Engineer: What surface does this minibinder cover on its target, a nucleotidyltransferase family protein from Aquabacterium?

The target is: MSGQAASSSGRVVGLVLAAGSSRRFGADKRQALLPGGDTLLDTVLRTQRAVLQTVLVVTPLEDDFADQACRRHQALRVPCPQAAQGMGRSLAAGLLAAQALDPSPDAVLLALADMPGVQADTLVALLSRFHATGHAVMPVYLGGPGHPRVLPRGIWPALMALSGDEGARHAVDWRQAEKVDVSDAGVLLDVDTPQDLAALG

The 75-residue starting binder is: MKYKSYDFAELLYEYLEKSLKKQGYSLDEFLEWDPDDEKDLEIFKKVISSFFNLKDTESVKFAFEYFKELVKKER

Predicted starting complex, target first:
């Protein structure tokens, strides 16, 4: 049997959104290689799996690259048929899949596949704050709020109601989220262009 | 429950198909249902209650549309 009821309030699974557009990158940026030879997606998954036992990865419906990456890192691929409609649809698909897990988790650690610089120590810090408070958690680097973020189960219905059809976000009052000061610049660093990738190397 | 497949779509598809069959429906019948029809939405909500605890109408509608797209692509 799983842990006691008191300890079960903290079960968190990883949720990596990997169905985003690479329009400004000119190619599938998830496959772009970092100086160490890993792809962006491999790097994100390795960090997640170093800390979390279960990681869900939201991808386009047909995605052989992501399927192979999930196999390498023992992550679970979640197809999103509506991925072209925006990140809100990808998030909703991931939250739906999280609810199908047995046992269903108390939160997800939401990470973006285009942010390969986030360190495992940052994930640990965010999870520790969630376990202590039960609230949503975000990292802050030099005053800038970043990713990944812990999203407790209680806010998932509001997040799933987001269509992604408009940029307006009403689901979470981030001003009330627990903020964790970190020394990890990677929480603000997303890769959108080849220049961004070159700057990492 | 242990996950042997790294493609979670197969698990979700199997859950849906099994739950539909338990309620006396087929995937073909499900594809004919309308997410905006109140009766179809209530039937669908009952079908998924065995593996989801979705409480609000918008989340149920999202799941309904999600599964319709998943079933269409897998067939």
């Amino acid at each position: 049997m799983s842990g006691q009821a008191a300890s079960s309030s903290g079960r968190v699974v990883g949720l990596v959104l990997a169905a985003g557009s690479s329009r400004r990158f000119g190619a599938d940026k998830r496959q772009a290689l970092l100086p160490g030879g890993d792809t962006l997606l491999d790097t994100v998954l390795r960090t997640q799996r170093a800390v979390l036992q279960t990681v869900l990865v939201v991808t386009p419906l047909e995605d052989d690259f992501a399927d192979q990456a999930c196999r390498r890192h023992q992550a679970l691929r979640v197809p999103c048929p509506q991925a072209a409609q925006g990140m809100g649809r990808s998030l909703a698909a991931g939250l739906l899949a999280a609810q199908a897990l047995d046992p269903s988790p108390d939160a997800v650690l939401l990470a973006l596949a285009d942010m390969p610089g986030v360190q495992a120590d940052t994930l640990v810090a965010l999870l520790s704050r969630f376990h202590a408070t039960g609230h949503a958690v975000m990292p802050v680097y030099l005053g800038g709020p970043g990713h990944p973020r812990v999203l407790p189960r209680g806010i998932w219905p509001a997040l799933m109601a987001l269509s992604g059809d408009e940029g307006a976000r009403h689901a979470v009052d981030w001003r009330q989220a627990e903020k964790v000061d970190v020394s990890d610049a990677g929480v603000l660093l997303d890769v959108d262009t080849p220049q961004d990738l070159a700057a990492l190397g | 429950m242990k996950y042997k497949s790294y493609d979670f779509a197969e698990l979700l598809y199997e859950y849906l198909e099994k739950s539909l069959k338990k309620q006396g429906y087929s995937l073909d019948e499900f594809l004919e249902w309308d997410p905006d029809d109140e009766k179809d939405l209530e039937i669908f909500k009952k079908v998924i209650s065995s593996f989801f605890n979705l409480k609000d109408t918008e989340s149920v509608k999202f799941a309904f549309e999600y599964f319709k797209e998943l079933v269409k692509k897998e067939r």

Analyst: It covers the target's strand from Leu76 to Pro79, the loop at Pro81, and a largely nonpolar helix face around Ala93, Leu96 and Ala100. Binder Tyr6 and Phe8 make backbone hydrogen bonds to the strand, while binder Phe52, Phe62 and Tyr66 rest against the helix. All structures and binding effects discussed here are predictions, not measurements.

Engineer: Is binding to the target enhanced by the Y3F, Y6E and Q23L variant?

Analyst: No, predicted binding is diminished, and the start remains the current lead. Without its hydroxyl, binder residue 3 loses a hydrogen bond to the backbone of target Asp102, and it also leaves Leu101. Binder Glu6 forms a salt bridge with target Arg71 but sits near the like-charged Asp67, and the backbone bonds to target Arg77 disappear. Binder residue 23 has no lasting contact either way, so a loosened grip on the strand is the likelier cause.

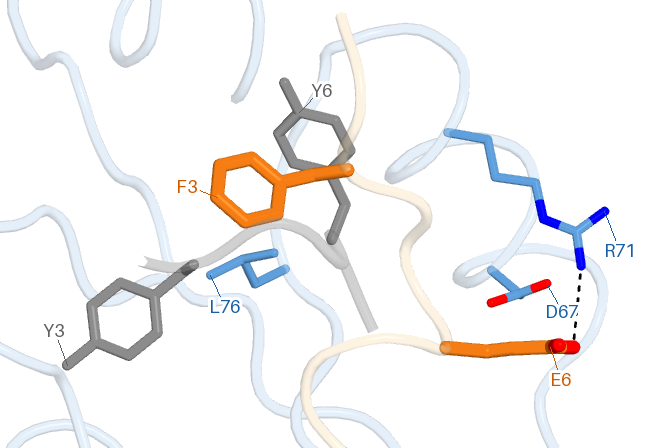
Y6E and Y3F beside target Asp67, Arg71 and Leu76, with the old binder laid onto the new pose, old side chains gray, new ones orange and target residues blue. Dashes in these pictures mark polar contacts in a single prediction; the description keeps to bonds found in a majority of the models.

Engineer: Does the F52A variant bind less well than the current lead?

Analyst: No, it is predicted to bind better and becomes the current lead. In a binder loop, Phe52 lies against target Leu96, Gln99 and Ala100, whereas alanine keeps only Gln99. Binder Ser59 now reaches target Met160, so removing the ring may let the neighboring helix settle differently.

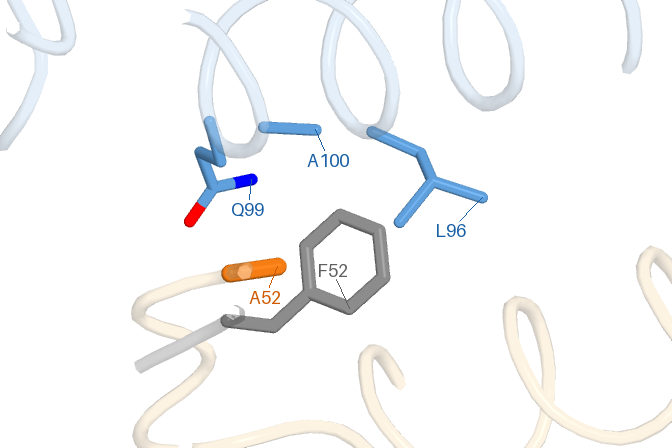
F52A beside target Leu96, Gln99 and Ala100.

Engineer: Is binding lower or higher after Y3W, L12R and F51L?

Analyst: Much lower in the prediction, with no reliable placement of the binder. Tryptophan lacks the hydroxyl that binder Tyr3 can offer target Asp102, and arginine brings charge to a helix position that grazes nonpolar target Ala100. Binder Phe51 only brushes the target beforehand. No single edit can be blamed.

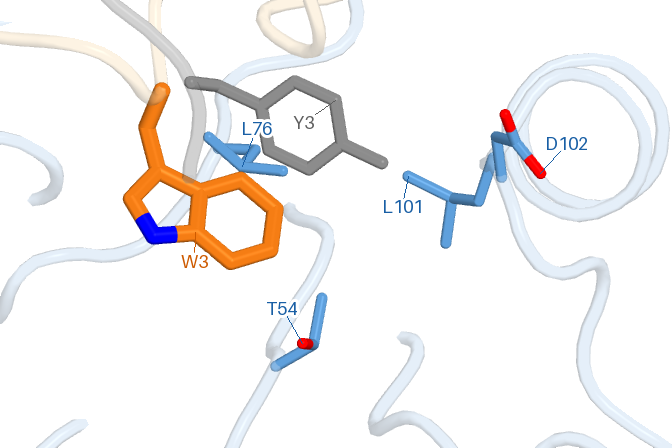
Y3W with target Leu76, Leu101 and Asp102.

Engineer: Is binding enhanced by K55E with D56S?

Analyst: Yes, modelled binding is enhanced, and both loop edits carry forward. Binder Glu55 settles against target Pro157, where lysine has no stable contact, while Ser56 largely gives up the aspartate's contact with that proline. The charge reversal may suit nearby target Arg153, though no salt bridge appears in this round.

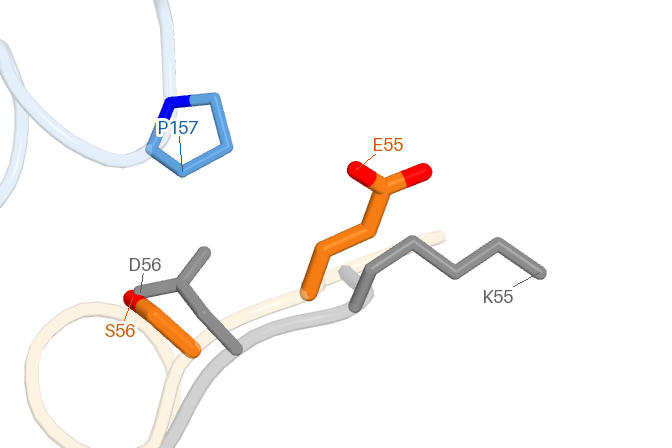
D56S and K55E beside target Pro157.

Engineer: Does the N53D, F62M and A63G variant bind less well than the current lead?

Analyst: Yes, far less well by prediction. In the binder's fourth helix, Met62 keeps target Ala92 but trades Arg89 and Ala93 for Met160. Binder Gly63 lacks the methyl that meets target Leu96, and glycine tends to destabilize helices. These losses seem to outweigh a backbone hydrogen bond from binder Asp53 to target Gln99 and a salt bridge from binder Glu65 to target Arg89.

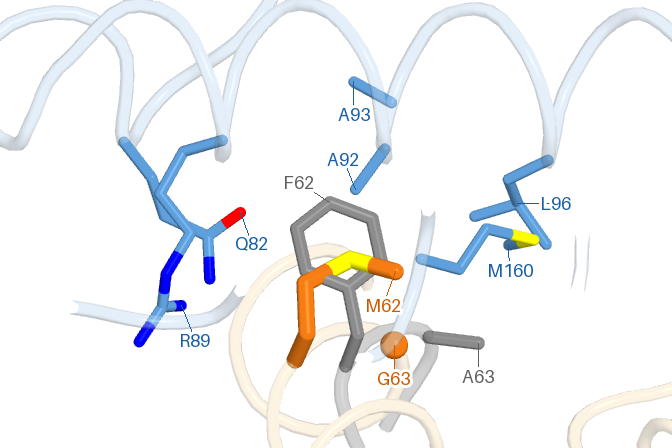
F62M and A63G with target Arg89, Ala92, Ala93, Leu96 and Met160.

Engineer: Is binding lower or higher after F30L, W33M and S59Q?

Analyst: Higher, as computed, making this the current lead. Binder Ser59 touches only target Met160, but the longer glutamine also reaches Pro157 and hydrogen bonds to Gln99. Binder Leu54 shifts from target Met160 to Gln99. Binder positions 30 and 33 stay off the interface, so Gln59 is a plausible contributor, although this round does not isolate it.

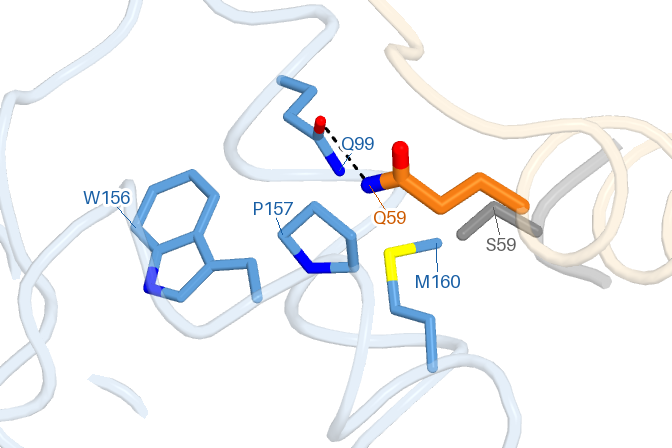
S59Q with target Gln99, Trp156, Pro157 and Met160.

Engineer: Does E55S enhance binding?

Analyst: No, predicted binding is greatly diminished, and no dependable bound arrangement emerges. Binder Glu55 only skims target Arg153 and Pro157 in the current lead. Losing its attraction to the arginine may matter, but such light contacts do not explain so large a drop.

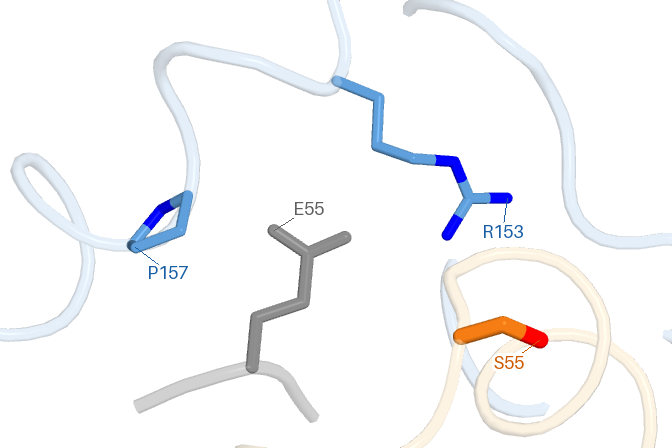
E55S near target Arg153 and Pro157, with the variant laid onto the earlier design's pose.

Engineer: Does the E10D variant bind less well than the current lead?

Analyst: No, it is expected to bind about as well, and the edit is not kept. Neither acid at this position in the binder's first helix engages the target steadily, which fits the shortening having little effect.

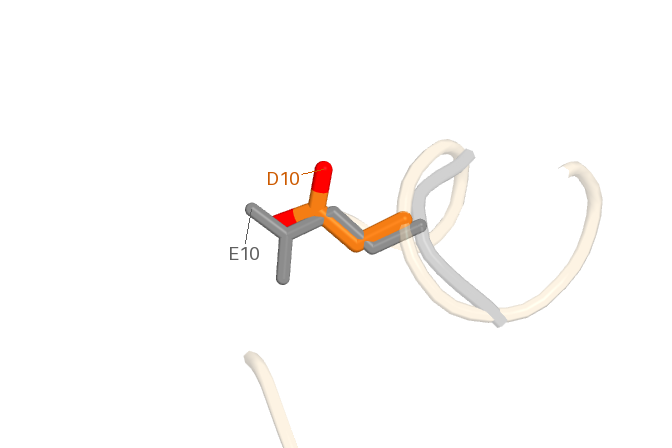
E10D, with no target residue close enough to draw.

Engineer: Is binding lower or higher after F62L and K73R?

Analyst: Far lower, by prediction. Binder Leu62 retains target Arg89 but loses Ala92, Ala93 and Leu96, and binder Gln59 loses its hydrogen bond to target Gln99. Binder Arg73 adds a salt bridge to target Glu62, which apparently cannot make up for a broad ring lying across the helix.

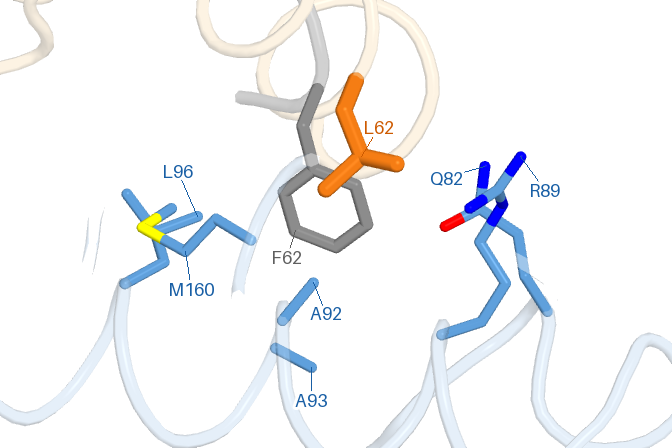
F62L with target Arg89, Ala92, Ala93 and Leu96.

Engineer: Is binding enhanced by Y6N, D7T and Q59M?

Analyst: No, computed binding falls sharply. Binder Asn6 gives up the tyrosine's packing against target Arg71 and Gln74 and its backbone bond to Arg77, while binder Thr7 loses the salt bridge to that same arginine. Binder Met59 still meets target Pro157 and Met160 but makes no hydrogen bond to Gln99. Binder Tyr3 also detaches, suggesting damage at both ends of the interface.

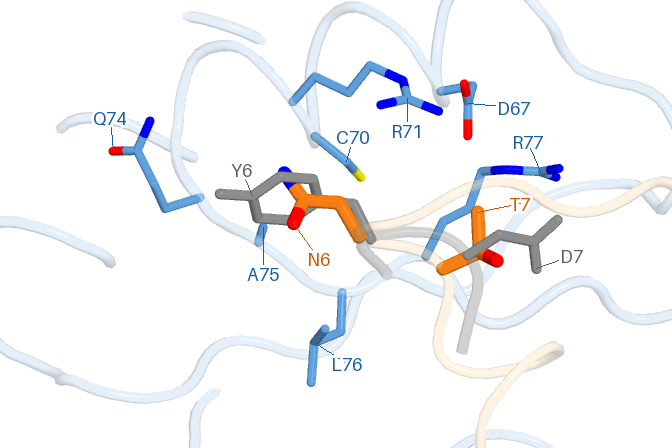
Y6N and D7T with target Asp67, Arg71, Gln74 and Arg77.

Engineer: Does the F8M and F62V variant bind less well than the current lead?

Analyst: Yes, less well in the model. Binder Met8 preserves most of the ring's contacts, losing target Ala100. Binder Val62 abandons the helix face around target Ala93 and Leu96 for Met160. Valine is probably too short to cover that face, though either edit could contribute.

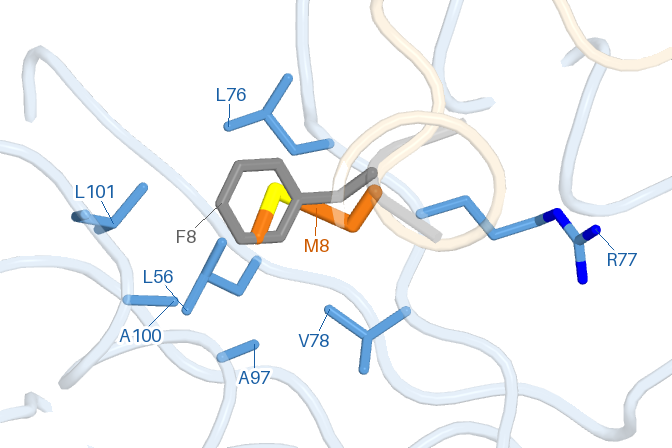
F8M among target Leu76, Val78, Ala97, Ala100 and Leu101.

Engineer: Is binding lower or higher after D7T, Q59E and K73A?

Analyst: Predicted binding is lower. Binder Glu59 keeps the glutamine's contacts and adds a salt bridge to target Arg153. However, target Arg77 loses its salt bridge with binder residue 7 and its backbone bond with binder Tyr6, and binder Ala73 scarcely reaches target Leu61. The new charge pair seems not to cover those costs.

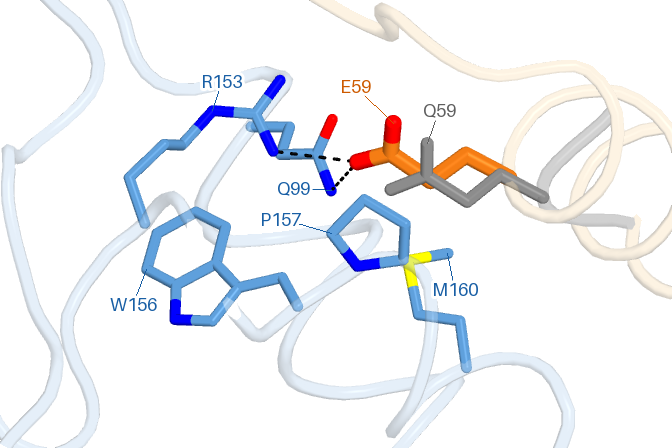
Q59E with target Gln99, Arg153, Pro157 and Met160.

Engineer: Do F51Y, L70V and K73A enhance binding?

Analyst: No, modelled binding is much diminished. Binder Tyr51 sits more firmly on target Ala100, Val70 loses a faint contact with target Leu61, and Ala73 still meets that leucine. Elsewhere, binder Tyr3, Phe8 and Phe62 lose target Leu76, Leu101 and Arg89, respectively. The local changes explain little, so the whole binder may sit differently.

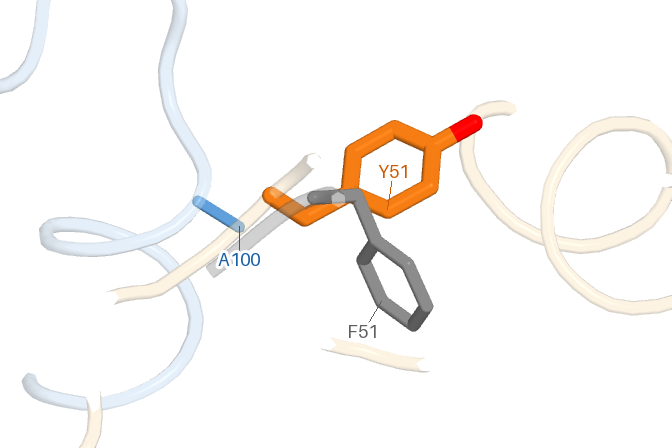
F51Y beside target Ala100.

Engineer: Does the S5P and E58D variant bind less well than the current lead?

Analyst: Yes, it is predicted to bind less well. Binder Asp58 touches target Ala161 just as glutamate does. Binder Pro5 loses the serine's light touch on target Leu76, and binder Tyr3 leaves that leucine too. Proline may constrain the loop unfavorably, but its effect is not isolated.

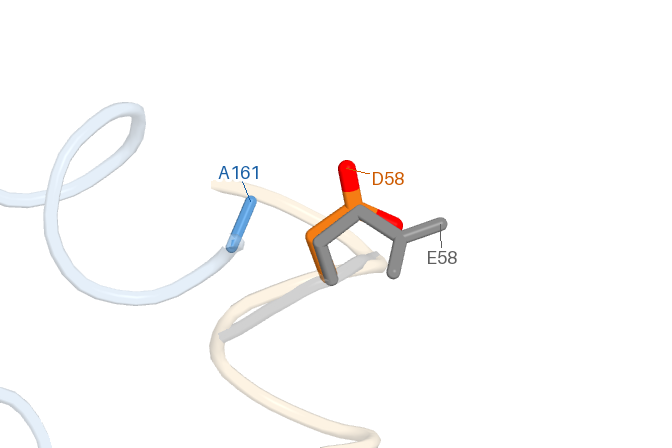
E58D beside target Ala161.

Engineer: Is binding lower or higher after D7N, A9G and E74R?

Analyst: Higher in the prediction, and all three join the current lead. Binder Asn7 gives up the salt bridge to target Arg77 but removes a negative charge near Asp67. Binder Gly9 exchanges packing against target Pro79 for a backbone hydrogen bond with Arg77. Binder residue 74 has no persistent contact either way. Less repulsion and closer backbone pairing could both help.

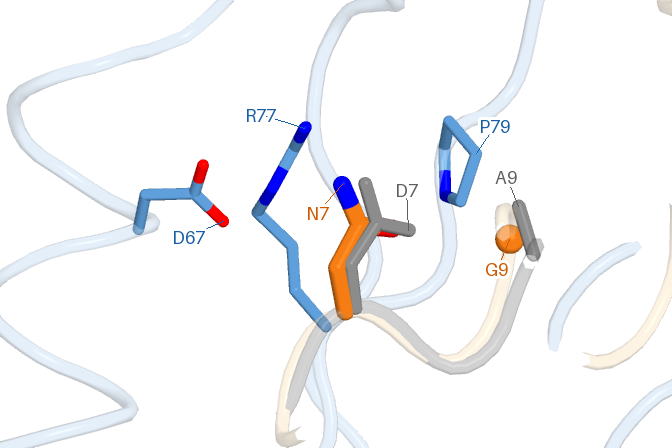
D7N and A9G with target Asp67, Arg77 and Pro79.

Engineer: Is binding enhanced by F51Y with L54E?

Analyst: No, it is predicted to be far weaker. Binder Tyr51 again gains contact with target Ala100, but Glu54 loses the leucine's hold on target Leu96 and Gln99. Backbone bonds from binder Gly9 to target Arg77 and binder Asn53 to target Gln99 also go. A carboxylate probably suits this nonpolar patch poorly, though the tyrosine may share responsibility.

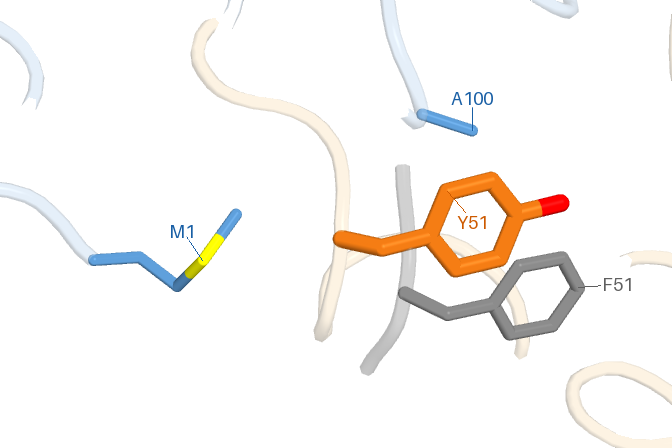
F51Y with target Met1 and Ala100.

Engineer: Does the E55A variant bind less well than the current lead?

Analyst: Yes, less well as computed. Binder Glu55 now forms a salt bridge with target Arg153, whereas alanine merely grazes Pro157. Hydrogen bonds from binder Asn53 and Gln59 to target Gln99 vanish too. Together with E55S, this suggests that the glutamate helps position the loop.

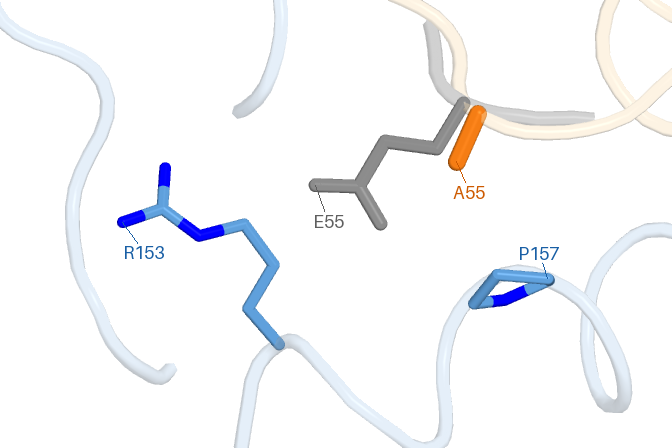
E55A near target Arg153 and Pro157.

Engineer: Which design comes out best overall?

Analyst: The one carrying D7N, A9G, F30L, W33M, F52A, K55E, D56S, S59Q and E74R. It is predicted to bind far better than the start, with a confidently modelled interface.

Its sequence is: MKYKSYNFGELLYEYLEKSLKKQGYSLDELLEMDPDDEKDLEIFKKVISSFANLESTEQVKFAFEYFKELVKKRR

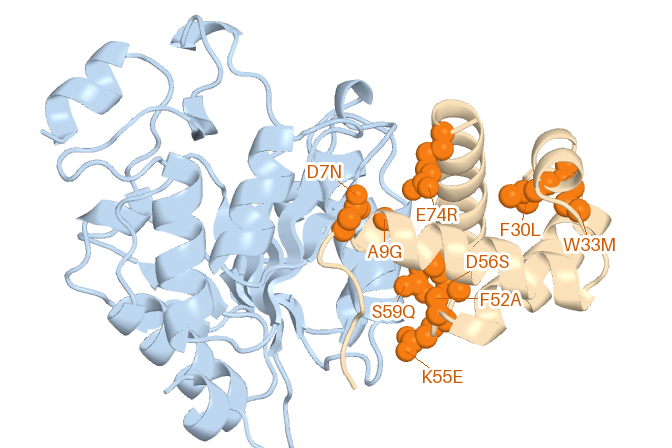
The whole final complex, with the target pale blue, the binder pale orange and side chains that differ from the start as orange spheres.

Engineer: What does this target want from a binder?

Analyst: Along the strand, the predictions favor aromatic packing with backbone pairing. Binder Tyr6, Phe8 and Gly9 bond to the backbone of target Arg77, while binder Tyr3 and Phe8 cover target Leu76 and Leu101. A neutral asparagine is accepted at binder position 7, near target Asp67.

On the helix face around target Leu96, they favor the rings of binder Phe62 and Tyr66, supported by nonpolar Leu54 and Ala63, with a small residue at binder position 52. At the rim, they favor acidic binder Glu55 facing target Arg153, and a long polar side chain, binder Gln59, bonding to target Gln99. Binder Glu69, Leu70 and Lys73 surround target Pro81.

The clearest things to avoid, from single edits, are phenylalanine at binder position 52 and serine or alanine at 55. Every variant replacing binder Tyr3, Tyr6, Phe8, Phe51, Leu54, Phe62 or Lys73 also fares worse, though always alongside other edits. The predictions favor keeping the nonpolar packing and backbone bonds over trading them for a new salt bridge.